The target is a signal recognition particle SRP54 helical bundle domain-containing protein from Candidatus Marsarchaeota.

Target sequence: MGAVLKSSEFVKEVEQALADVIGSVSASVVVQQALARAERIQSFPEVFEELCNSLFGTSSGVLIKEVTKTIAKKRGIVRANISLKELFDTISQKTL

Starting nanobody, numbered sequentially along the chain: EVQLVESGGGLVQPGGSLTLSCAASGSIISGSIAAWYRQAPGKKRELVAGILSDGSTVYADSVKGRFTISRDNAKNSVYLQMNSLRAEDTAVYYCAVQFLFFGSKDHWGQGTLVTVSS

The predicted pose of the binder on its target:
């Protein structure tokens, strides 16, 4: 229950952060497609990154870094070069 | 500046079908993400269907198997085929487009009303 809620909150935070960069239409469609492609919620970060790479090409790295930074800042996580997957694992496993 | 004009809404009986069209002008939308949203009275606007630039699609669970989003790049248009309509599908339907670059903003049509009633 708690881990599932944290994972679903993470997905919403990714959508919100992405919307700030590319707008809410794209953010919603991209996140829903990533969810549809992920067989398990634990795969969402990697699938989301792969999808962004496919859609945005060379801009995907900057986009993923901006999304990751936004969520980390909101959650008070101060770790240089944290990846989106590491961030997901931290939030989903109740790691401070 | 892209302009989006929806058409095809109207009154239909439960179990009926409608095709919504969204014609884009002012910019080519073939490389964009396109979507249909709907808003019923007193409810938040919700994603109904989306189509990515690579042609892949997503659907809200409530419409899967009944609705189909498609895009015709030659006509610069997006469509929503709605089959097996139910009363709960009654809403204003909005076409939306987003271009895939930083700083891009959502572009919305004015909406077209779909009423499903006996």
């Amino acid at each position: 229950m708690g881990a599932v809620l944290k994972s679903s909150e993470f997905v919403k935070e990714v959508e919100q952060a992405l919307a700030d960069v590319i707008g809410s239409v794209s953010a919603s469609v991209v996140v829903q497609q990533a969810l549809a492609r992920a067989e398990r919620i634990q795969s969402f970060p990697e699938v989301f990154e792969e999808l962004c790479n496919s859609l945005f090409g060379t801009s995907s790295g900057v986009l993923i870094k901006e999304v990751t930074k936004t969520i980390a800042k909101k959650r008070g996580i101060v770790r240089a070069n944290i990846s989106l997957k590491e961030l997901f694992d931290t939030i989903s496993q109740k790691t401070l | 500046e892209v302009q989006l004009v929806e058409s095809g809404g109207g009154l239909v009986q439960p179990g009926g079908s409608l095709t919504l069209s969204c014609a884009a002008s002012g910019s080519i939308i073939s490389g964009s993400i396109a979507a249909w949203y709907r808003q019923a009275p007193g409810k938040k606007r919700e994603l109904v269907a989306g189509i990515l630039s690579d042609g892949s699609t997503v659907y809200a669970d409530s419409v899967k198997g009944r609705f189909t989003i498609s895009r015709d790049n030659a006509k610069n248009s997006v469509y929503l085929q709605m089959n097996s309509l139910r009363a709960e599908d009654t809403a204003v339907y909005y076409c939306a487009v987003q271009f895939l670059f930083f700083g891009s903003k959502d572009h919305w049509g004015q909406g077209t009303l779909v009423t499903v009633s006996s």

All structures are predicted, and every outcome rests on a computed interface score that no experiment has confirmed.

## Candidate 1: F101->Y

F101, in the binder's CDR3, has no consistent contact with the target. Its replacement by tyrosine leaves the score about level, so the starting design remains the reference, the best design so far. Y101 finds no steady partner either, which suggests that the added hydroxyl has little to do here.

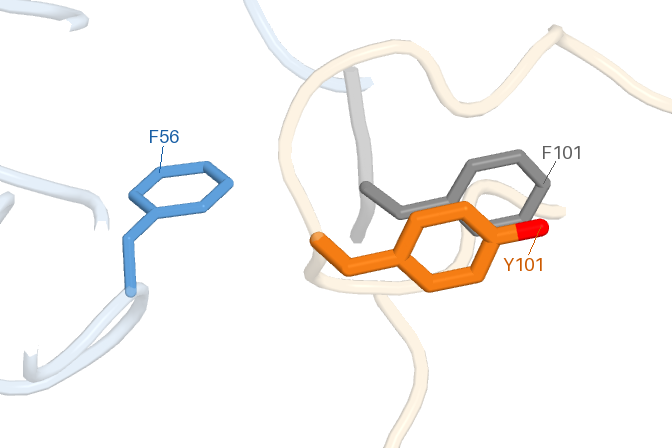
F101->Y near target F56, with the old side chain gray, the new one orange and the target's residues blue. Throughout, dashed lines are the polar contacts of just the one model drawn; the text follows the consensus of the predictions, so the two can differ.

## Candidate 2: F99->P

CDR3 residue F99 also lacks a steady partner on the target. With proline here, the design is far superior by the score and becomes the reference.

P99 only grazes target S26, but its neighbors change. Binder Q98 gains a hydrogen bond to the backbone of target V25, and binder F102 gains packing against target I22 and F56 while losing V62. Binder Y37 and D106 each lose a contact too. Proline restricts backbone rotation, so it may help by holding the loop in a shape that suits the target.

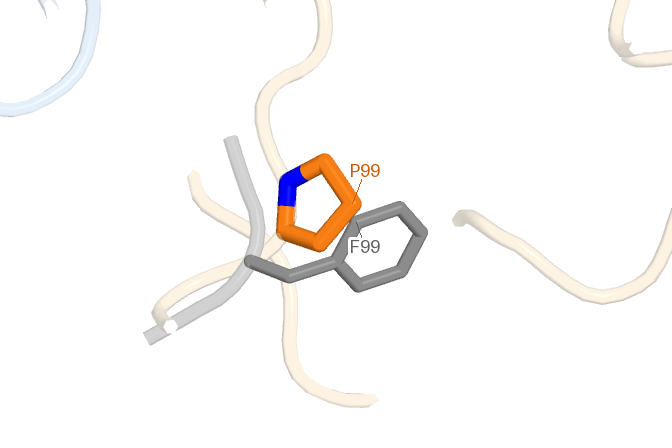
F99->P in the binder's CDR3.

## Candidate 3: F101->P

In the new reference, binder F101 brushes target V21 and I22. A proline at this position proves far inferior and is dropped. P101 holds no steady contact, and binder Q98 loses its hydrogen bonds to the backbone of target V25 and S26. Here the ring probably forces the loop into a less suitable shape.

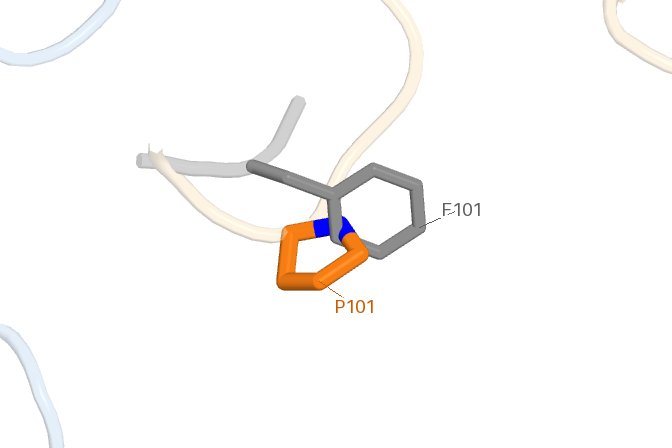
F101->P in the binder's CDR3.

## Candidate 4: L100->Y

L100 in CDR3 rests against target L55 and F56, a hydrophobic patch on a helix. By the score, tyrosine is far inferior. Y100 does not stay on the patch, and binder Q98 loses the same two backbone hydrogen bonds. The larger, more polar side chain may fit poorly enough to displace the loop.

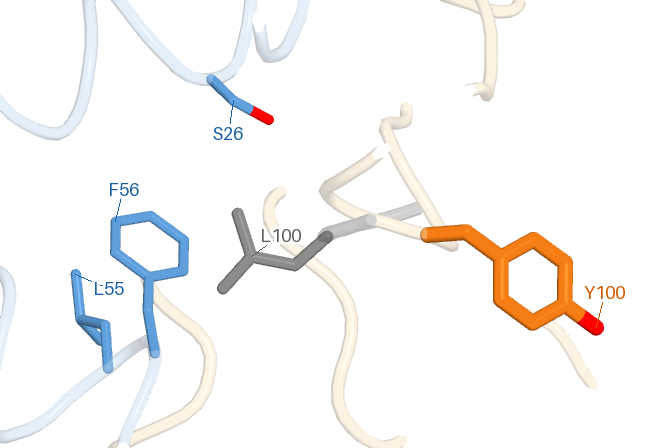
L100->Y with target S26, L55 and F56.

## Candidate 5: I33->V

I33 in CDR1 lies against target S26 and V29. Valine, one carbon smaller, is superior by the score, and the reference now carries both F99->P and I33->V.

V33 keeps both contacts and adds target V25, while binder L52 shifts from target L55 to V30. A shorter branched side chain may let this target helix settle more closely against the binder.

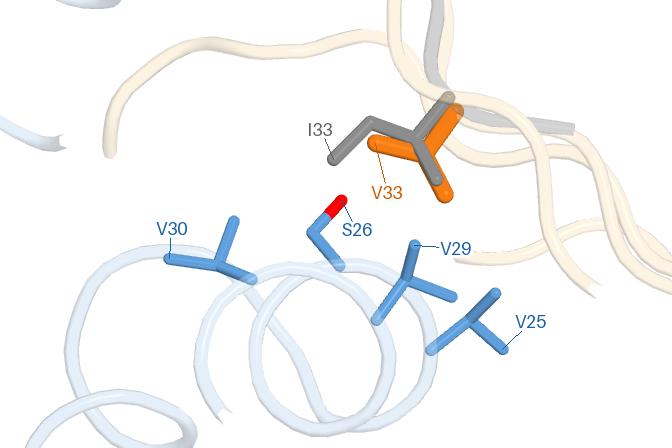
I33->V with target V25, S26, V29 and V30.

## Candidate 6: S56->W

In the reference, CDR2 residue S56 forms a hydrogen bond with target Q33. The tryptophan candidate comes out far inferior. W56 leans on target Q33 and R37 but no longer makes the bond, so aromatic bulk seems a poor exchange for a small polar contact.

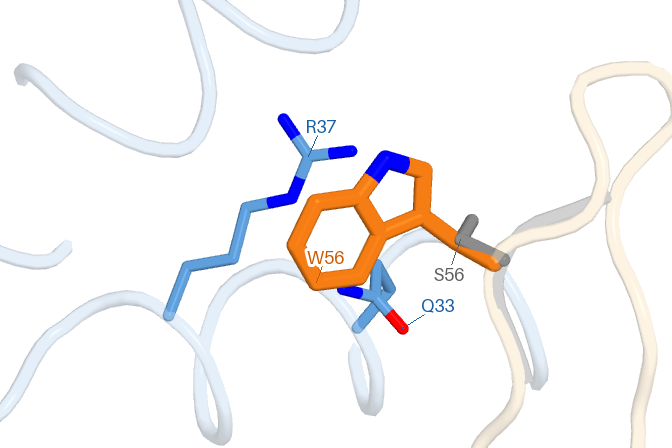
S56->W with target Q33 and R37.

## Candidate 7: D54->Y

D54, also in CDR2, makes a salt bridge with target R37. Replacing it with tyrosine gives an inferior score. Y54 merely skims target L55, binder L52 loses target V30, and the backbone of binder T57 loses its hydrogen bond to target Q33. Removing the charge pair probably loosens the surrounding loop.

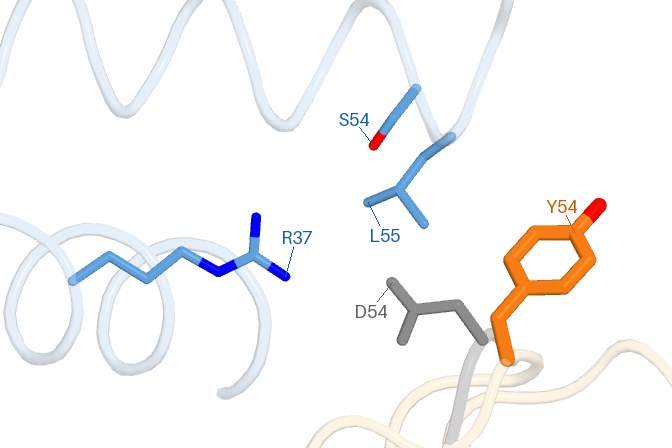
D54->Y with target R37, S54 and L55.

## Candidate 8: S56->Y

Tyrosine now takes the place of binder S56, the hydrogen-bond partner of target Q33. This candidate is inferior to the reference. Y56 packs against target Q33 and R37, but the serine's bond disappears, along with the binder's D54 salt bridge and T57 backbone bond. Both aromatic replacements suggest that this polar corner suits a small side chain.

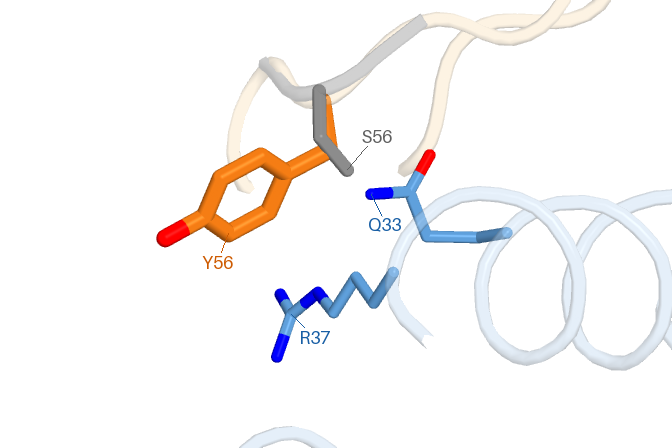
S56->Y with target Q33 and R37.

## Candidate 9: F102->L

F102 in CDR3 reaches across target V21, I22, F56, S59 and L63. Leucine is inferior by the score. Of those contacts it retains only V21, apparently because it is too small to span this largely hydrophobic surface.

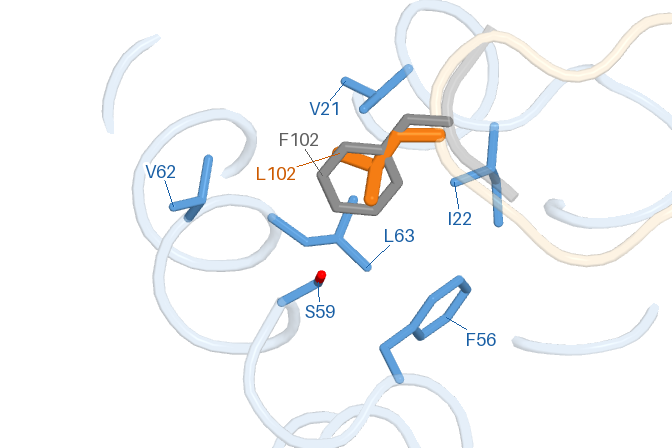
F102->L with target V21, I22, F56, S59, V62 and L63.

## Candidate 10: S104->N

CDR3 residue S104 makes only glancing contact with target V21, I22 and G23. The score rates asparagine far inferior. N104 touches the same residues just as lightly. Binder D106 gains hydrogen bonds to target S24 and V25, while binder T57 loses its bond to target Q33 and binder Q98 its bond to target V25. These mixed changes do not explain so large a drop.

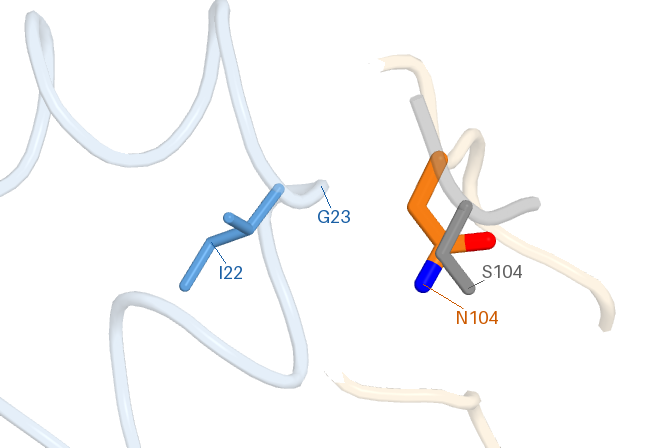
S104->N with target I22 and G23.

## Candidate 11: A35->V

A35 in CDR1 sits just within reach of target V25 and V29. Enlarging it to valine yields a far inferior candidate. V35 does pack against target V25, but binder Y37 and A96 both lose their hold on that residue. The extra bulk probably nudges V25 out of its pocket.

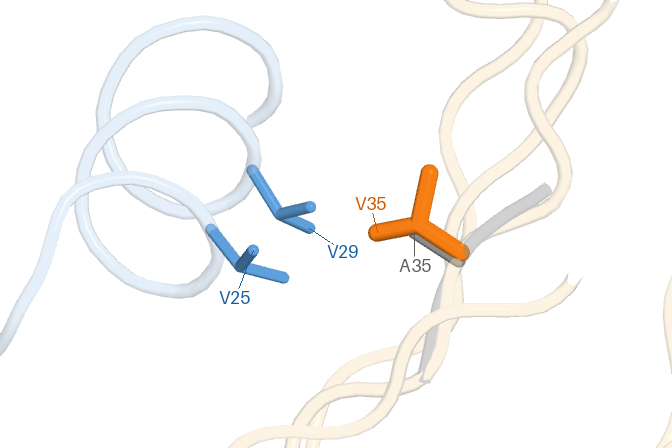
A35->V with target V25 and V29.

## Candidate 12: A96->H

A96, at the base of CDR3, contacts target V25. With histidine, the design is far inferior by the score. The prediction cannot place this binder reliably, so its contacts are unknown. One plausible reason is that the ring has no room beside target V25.

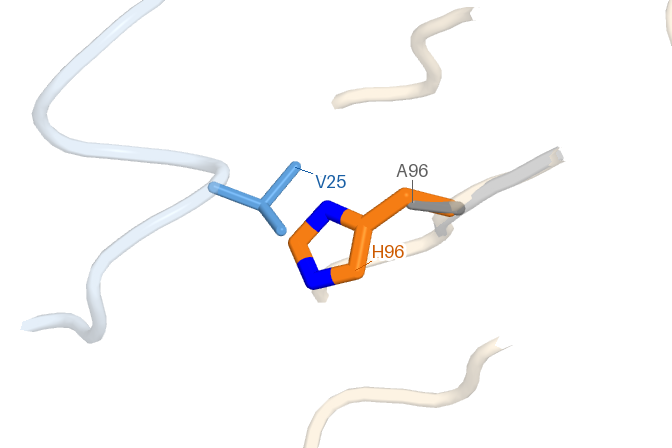
A96->H with target V25, the variant overlaid on the reference pose.

## Candidate 13: G50->P

G50 in CDR2 lightly touches target V29. The proline replacement is far inferior to the reference. P50 presses against V29, and binder L47, S56 and V58 gain contacts, but binder Y37, L52 and T57 lose theirs with target V25, V30 and Q33, respectively. Proline may distort the binder's strand or shift the target helix lying across it.

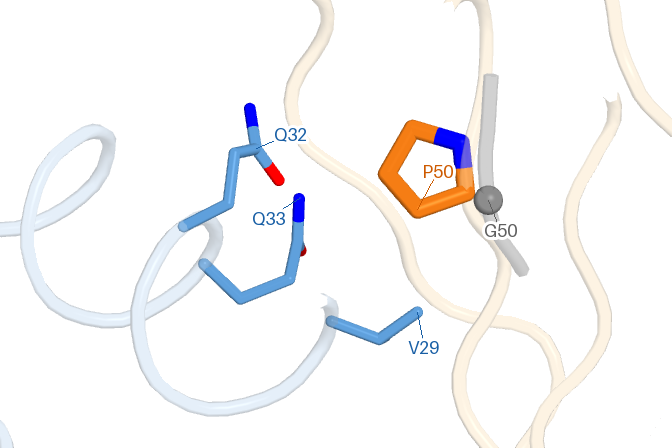
G50->P with target V29, Q32 and Q33.

## Candidate 14: F102->G

Glycine removes the binder ring that covers target V21, I22, F56, S59 and L63. The resulting score is far inferior. G102 has no lasting contact, and binder G103 loses its backbone hydrogen bond with target V21, although binder F101 now reaches target F56. Together with the leucine result, this suggests that position 102 needs a broad hydrophobic side chain.

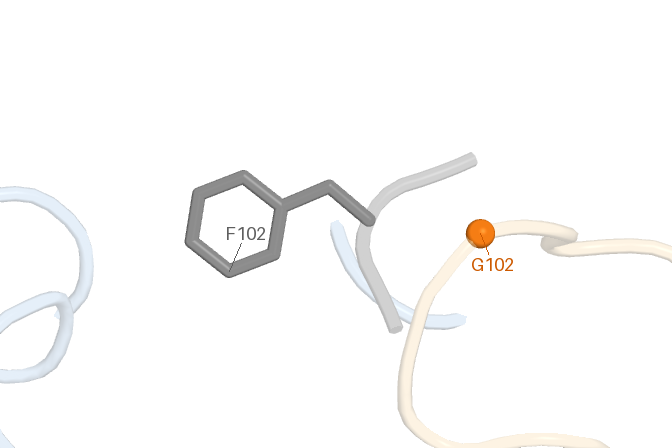
F102->G, with the reference binder overlaid on the new pose.

## Candidate 15: L52->I

L52 in CDR2 lies along target V29, V30 and Q33. Isoleucine scores about the same, and the reference stays as it is. I52 preserves these contacts and adds target L55, so either aliphatic shape appears to serve.

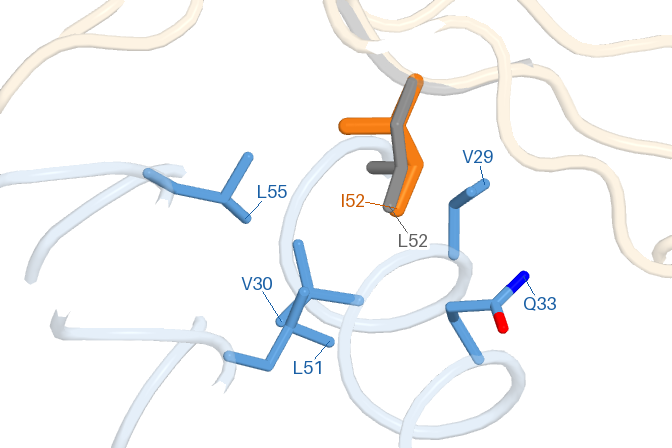
L52->I with target V29, V30, Q33, L51 and L55.

## Candidate 16: V58->L

CDR2 residue V58 sits against target Q32 and Q33. Lengthening it to leucine makes the design inferior by the score. L58 keeps Q32 but trades Q33 for target V29, while binder L52 picks up target L55. The compact valine may simply match this helix face more closely.

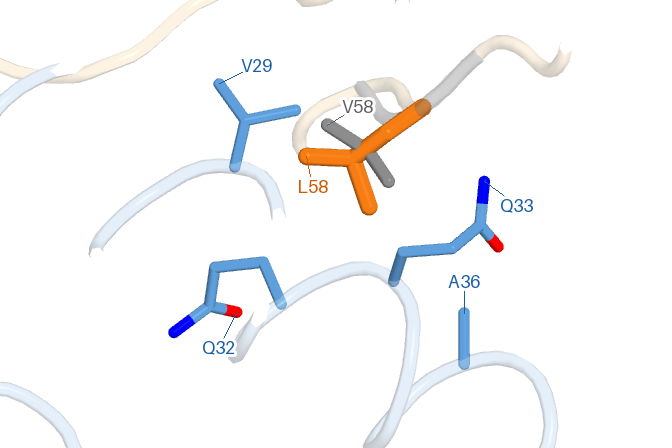
V58->L with target V29, Q32, Q33 and A36.

## Candidate 17: G103->F

G103 in CDR3 shares a backbone-to-backbone hydrogen bond with target V21. Phenylalanine is roughly equal by the score and is not carried forward. F103 keeps the bond and adds packing against V21, which suggests that the backbone matters more here than the side chain.

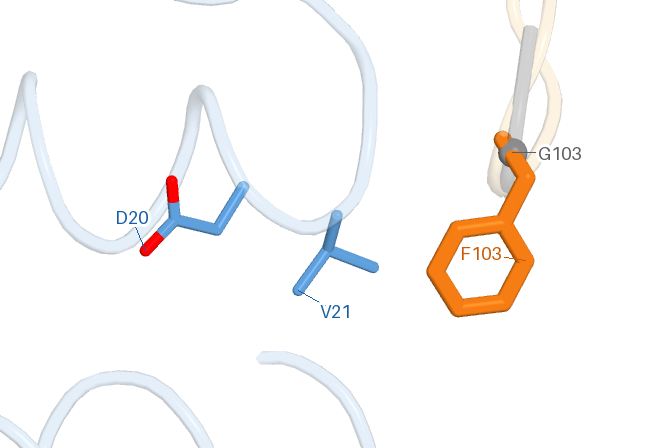
G103->F with target D20 and V21.

## The resulting design

The best design carries F99->P and I33->V. It is far superior to the start by the score, and its interface is predicted with confidence.

Final sequence: EVQLVESGGGLVQPGGSLTLSCAASGSIISGSVAAWYRQAPGKKRELVAGILSDGSTVYADSVKGRFTISRDNAKNSVYLQMNSLRAEDTAVYYCAVQPLFFGSKDHWGQGTLVTVSS

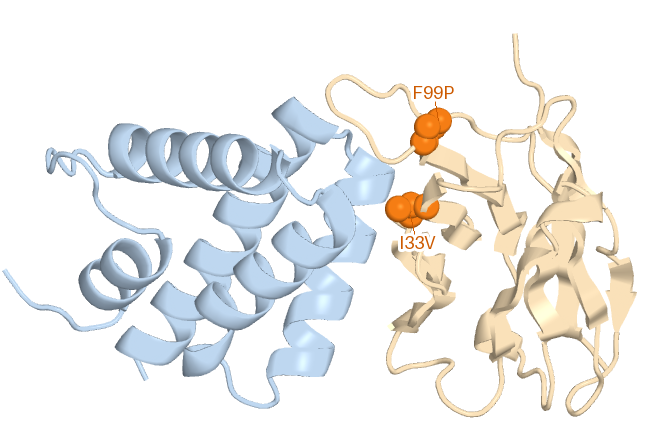
The final complex, with the target pale blue, the binder pale orange and the changed side chains, V33 and P99, as orange spheres.

## What this target wants from a binder

The predictions favor a close fit around target V25, supplied by binder V33, Y37, A96, Q98, D106 and W108. Small residues suit this site and its surroundings: valine over isoleucine at binder position 33, alanine at 35 and 96, and glycine at 50.

In CDR3, they favor proline at 99, with Q98 hydrogen bonding to the target backbone and G103 pairing with target V21. Leucine at 100 and a broad aromatic ring at 102 cover the hydrophobic surface around target F56. Tyrosine at 100, proline at 101 and asparagine at 104 are strongly disfavored.

In CDR2, they favor an acidic residue at 54 facing target R37, a small polar one at 56 facing target Q33, leucine or isoleucine at 52, and valine at 58. Throughout the modelled interface, the thing to avoid is added bulk that gains a contact at the cost of existing packing or hydrogen bonds.